The target is CheY chemotaxis protein, or a CheY-like receiver (REC) domain, from Pseudomonadota.

Target sequence: MASPAKALNGLRILVVEDNFLAAEVIRVVLEDNGYTVVGPVGRVDDGVRLAEAEALDGAVLDVNLNGDRCFPIAETLRGRGVPFMFLTGYDSSSIPAELRDTQRLGKPILEQQLIDAIGDLLAG

Starting nanobody, numbered sequentially along the chain: QVQLQESGGGLVQAGSSLRLACAATGSISSINRMGWYRQAPGKQRGMVAIIRSNGITQYADSVKGRFTISRDNAKNTVYLQMNSLKPEDTATYYCHAVSILKIGRLVEAWEYWGQGTQVTVSS

Co-folded model of the target and the binder:
């Protein structure tokens, strides 16, 4: 639930997306709505490094990162109790059973859908 | 569409300064960021400096403290002041811009590149 007490200002969102222009869209949408973007990064190893090291309130993860899967990043975030959501392409790739209840958002990105999804994610 | 015109490259001695300029024309109101990338022979193109429409700047570690990016909003021109140049700064420098467009409910990004300007730093 997006309330003033859960207002989005300053909350730190990790973005993992290998497509440069898609990453810029996500950054701009989040920043225009008061979030602080961590990253974006496009590689699984960079995503894991940030997921381990940074103070994070949430994360947006593209499932396919230049042929690699984001799932090691998701497992790291789950271990830290950081909520996350997946971005999926046209074809929903197979997601491991333990991650299948994870919130998903399809591409192409609609601004209000992303912001609503993040609000829902952070509300708990 | 956006067109980018670079200027200011050249051959200089190590320790010298140069100022690159990149003038943007066309659909410039949608530009969200501009910056400079460089590519030396045999290497990949890498970010040097960027400036976003809100004024935030970011630099590659190798140029921090030596290079400064700035913007003249009246001329829609971005500058890279390059001080204390080193031979390893030798590269083709490319202006880069990203436009963010809202088309209905979709948000799209487009990128544009200049033709590049050569900077050569002799020891």
């Amino acid at each position: 639930m997006a309330s003033p007490a859960k207002a989005l200002n300053g909350l730190r969102i990790l973005v993992v997306e290998d497509n440069f222009l898609a990453a810029e869209v996500i950054r701009v949408v989040l920043e225009d709505n008061g979030y602080t973007v961590v990253g974006p990064v496009g590689r699984v190893d960079d995503g894991v490094r940030l997921a381990e090291a940074e103070a994070l309130d949430g994360a947006v993860l593209d499932v396919n990162l230049n042929g690699d899967r984001c799932f090691p990043i998701a497992e790291t975030l789950r271990g830290r109790g950081v909520p996350f959501m997946f971005l999926t392409g046209y074809d929903s790739s197979s997601i491991p059973a333990e991650l299948r209840d994870t919130q998903r958002l399809g591409k192409p990105i609609l601004e209000q859908q992303l912001i609503d999804a993040i609000g829902d994610l952070l509300a708990g | 569409q956006v067109q980018l015109q670079e200027s200011g490259g050249g051959l200089v001695q190590a320790g010298s300064s140069l100022r690159l300029a990149c003038a943007a024309t066309g659909s410039i109101s949608s530009i969200n960021r501009m910056g400079w990338y460089r590519q030396a022979p045999g290497k990949q193109r890498g970010m040097v400096a960027i400036i976003r429409s809100n004024g935030i700047t970011q630099y590659a570690d190798s140029v921090k403290g030596r290079f400064t990016i700035s913007r003249d909003n009246a001329k829609n021109t971005v500058y890279l002041q390059m001080n204390s140049l080193k031979p390893e700064d030798t590269a083709t420098y490319y202006c880069h811009a990203v436009s963010i467009l809202k088309i209905g409910r979709l948000v799209e990004a487009w990128e544009y590149w200049g033709q590049g300007t050569q900077v050569t730093v002799s020891s």

All structures and binding outcomes here are computed, not measured.

## Variant 1

What does the replacement K102N, in the nanobody's CDR3, do to the starting design?

Prediction: A large loss is expected. K102 forms a salt bridge with target E111, and the variant has no reliable modelled pose. Asparagine is shorter and uncharged, so it probably cannot keep this anchor. The starting design remains the parent, the best design so far.

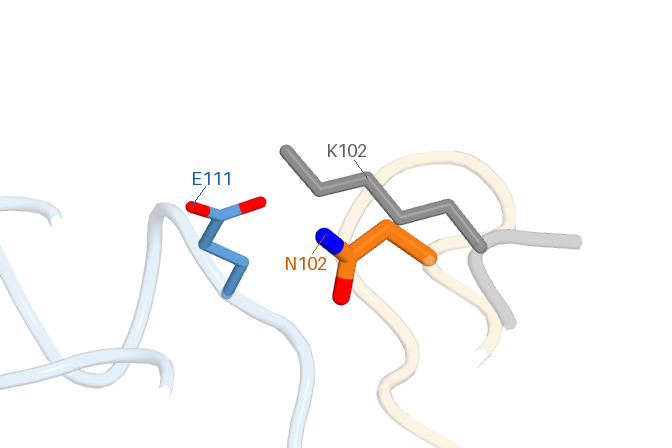
K102N beside target E111, with the old side chain gray, the new one orange and target residues blue. Dashes in these pictures mark polar contacts in a single prediction; some don't hold up in repeat predictions, and the text doesn't count them.

## Variant 2

How does R33I+R52Y+R105W+V107K, spanning all three CDRs, compare with the parent?

Prediction: It is expected to hurt badly, and no dependable pose emerges. In the parent, R33 and R52 both form salt bridges with target E24, the R105 backbone hydrogen-bonds to that of target E111, and V107 rests against target V25, V29 and E111. Removing both bridges while putting a charge in a largely nonpolar spot could explain the result, but no single replacement can be blamed.

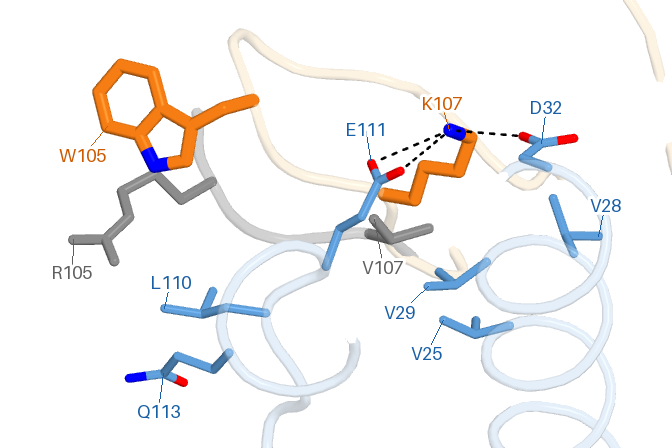
V107K and R105W near target V25, V29, L110 and E111.

## Variant 3

What follows from I100R+R105Y+V107T+E111K, all in CDR3?

Prediction: The set brings a large predicted loss, with no convincing placement on the target. I100 ordinarily touches target V28, and the nanobody's own E111 lies against target L21. The set makes the hydrophobic I100 and V107 more polar, reverses a charge and alters the backbone-bonded position 105. These effects cannot be separated.

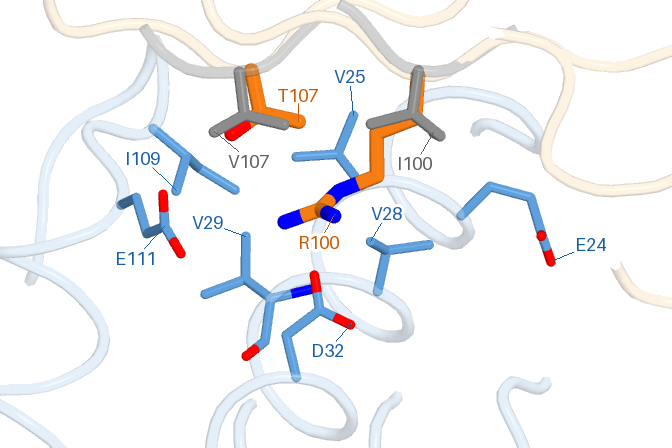
V107T and I100R near target V25, V28, V29 and E111.

## Variant 4

What happens with R52Y alone, in CDR2?

Prediction: This is expected to hurt. R52 pairs with target E24 and lies against target R27 despite their like charges. Tyrosine only grazes both, although K102 gains packing against target E111. The salt bridge seems worth more than relief from the repulsion, and R52 stays.

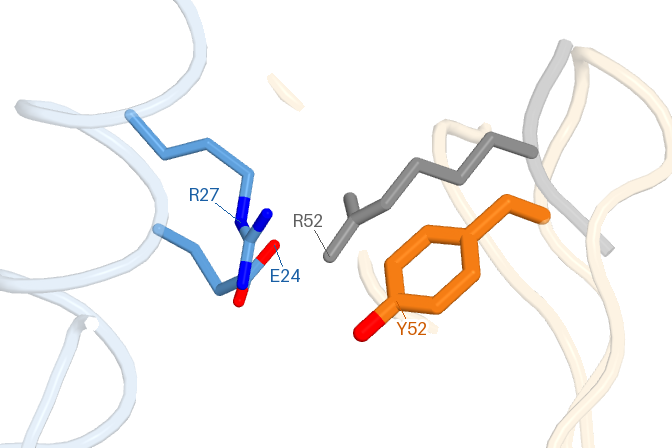
R52Y beside target E24 and R27.

## Variant 5

How does the CDR1 replacement R33N fare?

Prediction: The result is a predicted loss. R33 packs against target F20 and E24 and forms a salt bridge with the latter. Asparagine offers only a hydrogen bond to E24, while V98 picks up contact with target L21. Arginine's reach and charge both appear useful, so it is retained.

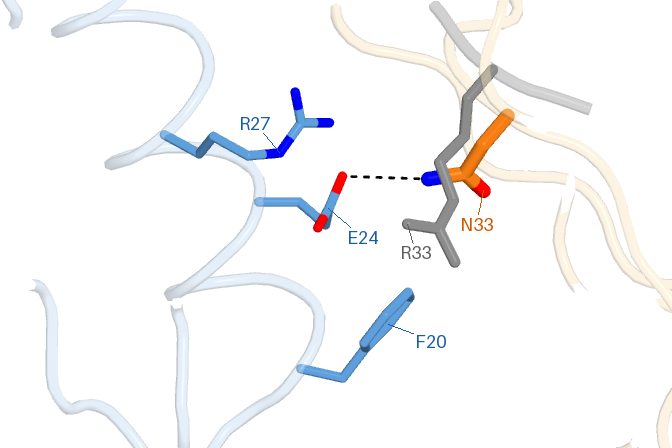
R33N with target F20, E24 and R27.

## Variant 6

What is the effect of V107A in CDR3?

Prediction: It is expected to hurt severely. V107 nestles against target V25, V29 and E111, whereas the alanine variant cannot be placed with confidence. Removing two methyl groups probably leaves this patch underfilled.

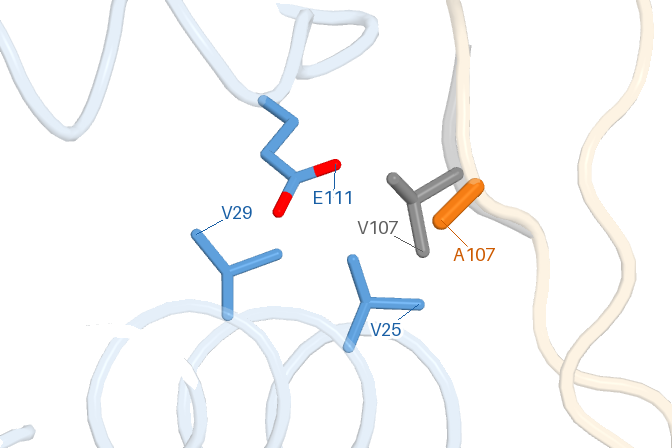
V107A with target V25, V29 and E111.

## Variant 7

Does I100V, also in CDR3, change the outlook?

Prediction: Yes, there is a large predicted loss. I100 contacts target V28, and with valine the pose becomes uncertain. Valine is still hydrophobic and branched but one carbon shorter, suggesting that reach matters here.

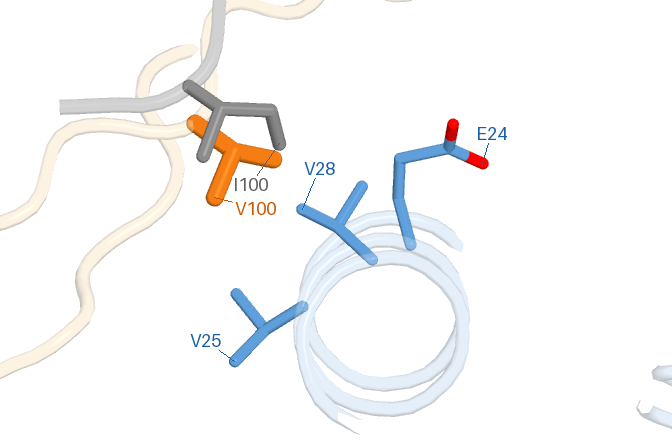
I100V with target E24, V25 and V28.

## Variant 8

What does E111F do in the nanobody's CDR3?

Prediction: A large loss is predicted. The nanobody's glutamate lies against target L21, and no trustworthy pose is found with phenylalanine. A ring might seem a natural partner for leucine, so the contact alone does not explain this. The ring may not fit, or glutamate may support the loop's shape.

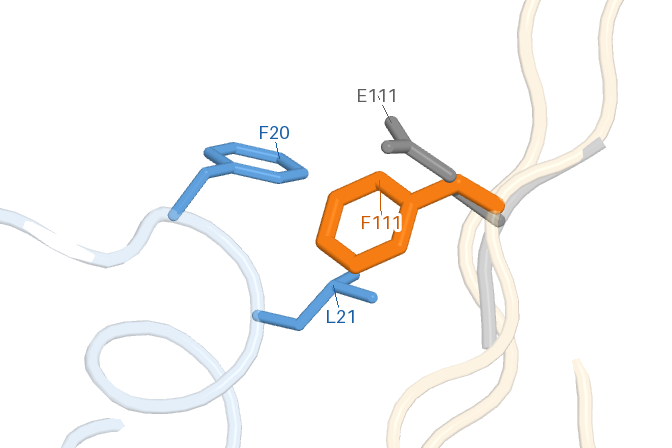
Nanobody E111F beside target F20 and L21.

## Variant 9

How does N32L+L106F+V107M+A109F, in CDR1 and CDR3, compare with the parent?

Prediction: Together these are expected to hurt greatly, leaving no credible pose. In the parent, N32 only brushes target E24 and V28, while L106 meets target L110, V107 sits on the V25 and V29 patch, and A109 meets target L21. The added bulk may crowd a close fit, though the individual effects are unknown.

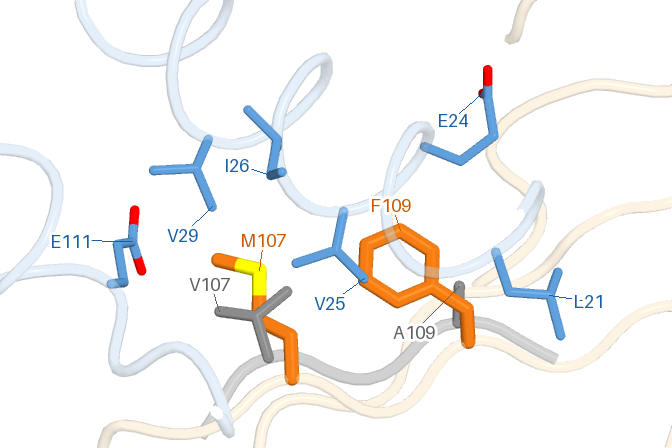
V107M and A109F near target L21, V25, V29 and E111.

## Variant 10

What comes of E108S in CDR3?

Prediction: It gives a predicted loss. Glutamate and serine alike make only marginal contact with target V25, so the contacts do not account for the difference. E108 is kept.

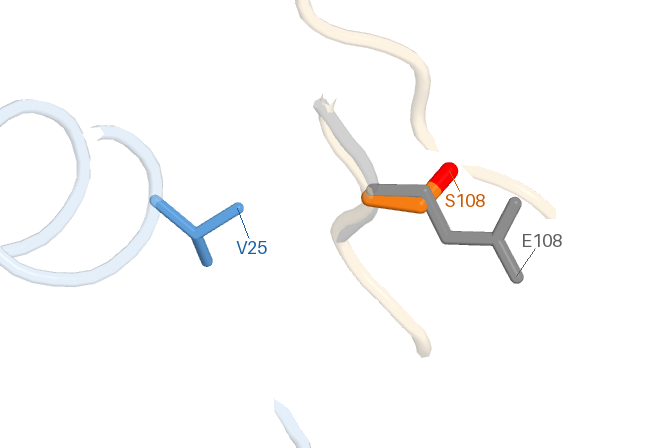
E108S near target V25.

## Variant 11

How does the CDR3 replacement A109Y fare?

Prediction: Tyrosine is expected to hurt substantially. A109 sits against target L21, and the variant has no well-defined binding position. There is probably room for a methyl group but not a ring, which would also fit the result for the set containing A109F.

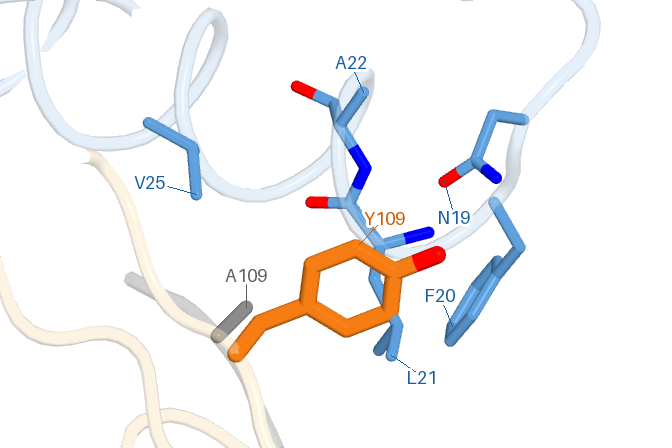
A109Y near target F20, L21, A22 and V25.

## Variant 12

What does L106M do in CDR3?

Prediction: Essentially no change is expected. Methionine lies against target L110 just as leucine does, suggesting that either medium-sized hydrophobic side chain will serve. The parent keeps its leucine.

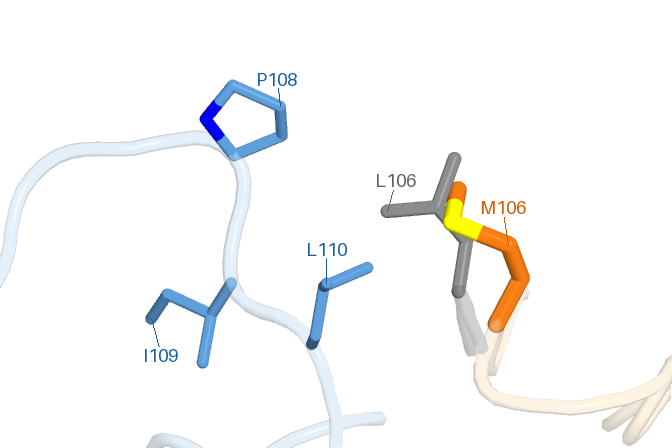
L106M with target P108, I109 and L110.

## Variant 13

What is the effect of R105I alone, in CDR3?

Prediction: A loss is predicted. Isoleucine gains contact with target L110, but the backbone hydrogen bond between position 105 and target E111 disappears. Branching close to the backbone may disfavor the loop shape that this bond needs. The starting design is still the parent.

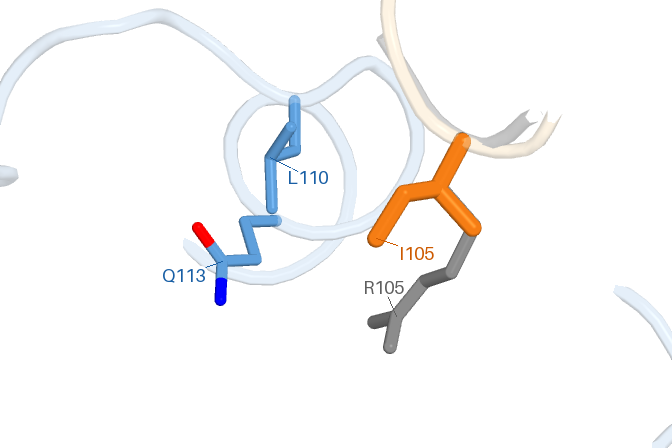
R105I near target L110 and Q113.

## Variant 14

How does Q58E, in CDR2, compare with the parent?

Prediction: It is expected to help. Neither residue holds a steady contact with the target, and R33 loses its packing against target E24, so direct contacts do not explain the gain. Longer-range attraction to target R27 is one possibility. Q58E is carried forward in the new parent.

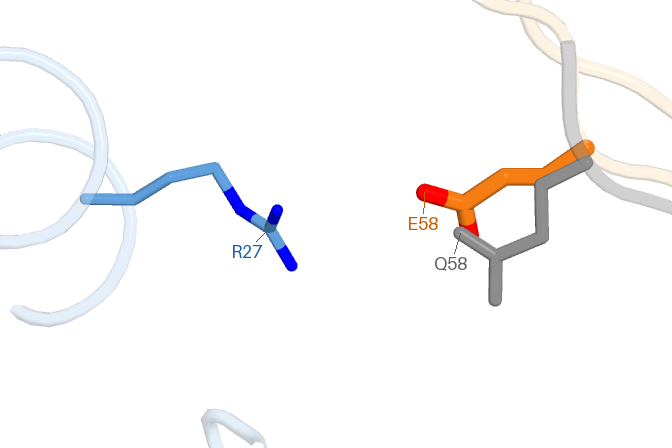
Q58E and target R27.

## Variant 15

What does the CDR3 replacement K102R do to this parent?

Prediction: It brings a predicted gain. In this parent, K102 forms salt bridges with target D32 and E111 and also packs against the latter. Arginine keeps both bridges without that packing. Its broad guanidinium group may span two carboxylates more comfortably than lysine's amino group. K102R joins Q58E in the parent.

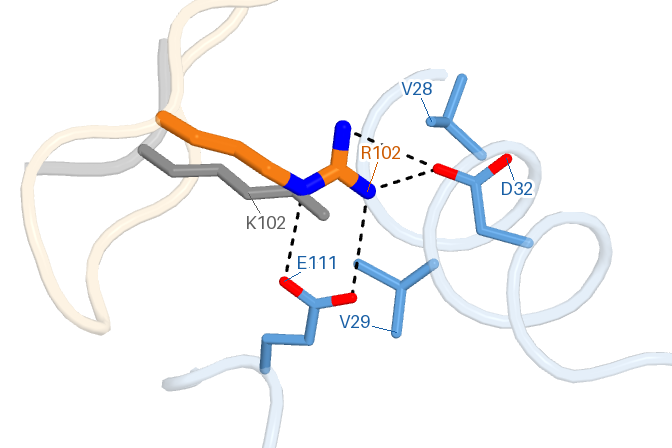
K102R with target V28, V29, D32 and E111.

## Variant 16

What follows from M34I+I103T+R105G+W110Y, in CDR1 and CDR3?

Prediction: The combination is expected to help. Positions 34 and 103 have no stable target contact before or after, and Y110 only skims target L21, as W110 does. G105 preserves the backbone hydrogen bond to target E111, which therefore needs no arginine side chain. The contacts reveal no cause for the gain, and no single replacement can take the credit. All four are carried forward.

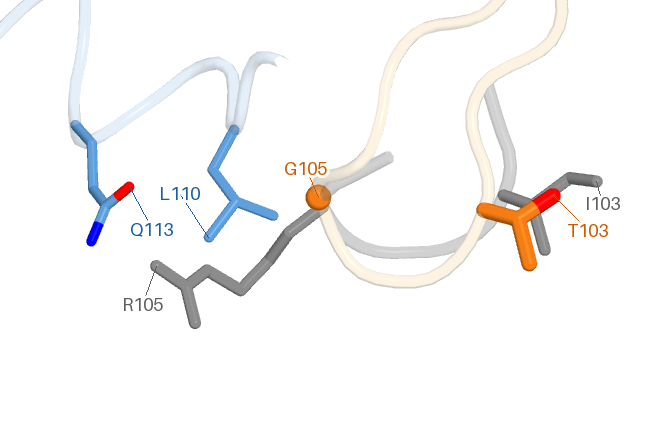
R105G and I103T near target L110 and Q113.

## What the target wants

The best design carries M34I+Q58E+K102R+I103T+R105G+W110Y. It has a confidently modelled interface and a large predicted gain over the start.

Final sequence: QVQLQESGGGLVQAGSSLRLACAATGSISSINRIGWYRQAPGKQRGMVAIIRSNGITEYADSVKGRFTISRDNAKNTVYLQMNSLKPEDTATYYCHAVSILRTGGLVEAYEYWGQGTQVTVSS

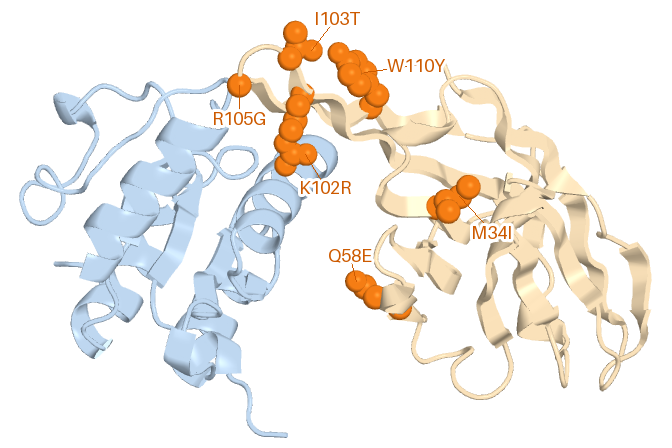
The final complex, with the target pale blue, the nanobody pale orange and side chains that differ from the start as orange spheres.

The predictions favor a close hydrophobic fit to the target's helical surface, supported by salt bridges. Nanobody R33 and R52 pair with target E24, and a positive charge at 102, preferably arginine, pairs with target D32 and E111.

Size appears to matter in the nonpolar contacts. The favored choices are isoleucine at 100 against target V28, valine at 107 against target V25 and V29, and a small alanine at 109 against target L21. Leucine at 106 meets target P108 and L110, and methionine does about as well there in the starting design. H96 and V98, neither of them varied, cover target F20, with V98 also reaching L21.

Position 105 seems to need a residue that preserves the backbone bond to target E111, as arginine and glycine do. Glutamate is favored at nanobody positions 58, 108 and 111, although the contacts do not say why.

The predictions argue against removing the positive charges at 33, 52 or 102, shortening 100 or 107, placing isoleucine at 105, or putting aromatic rings at nanobody positions 109 or 111.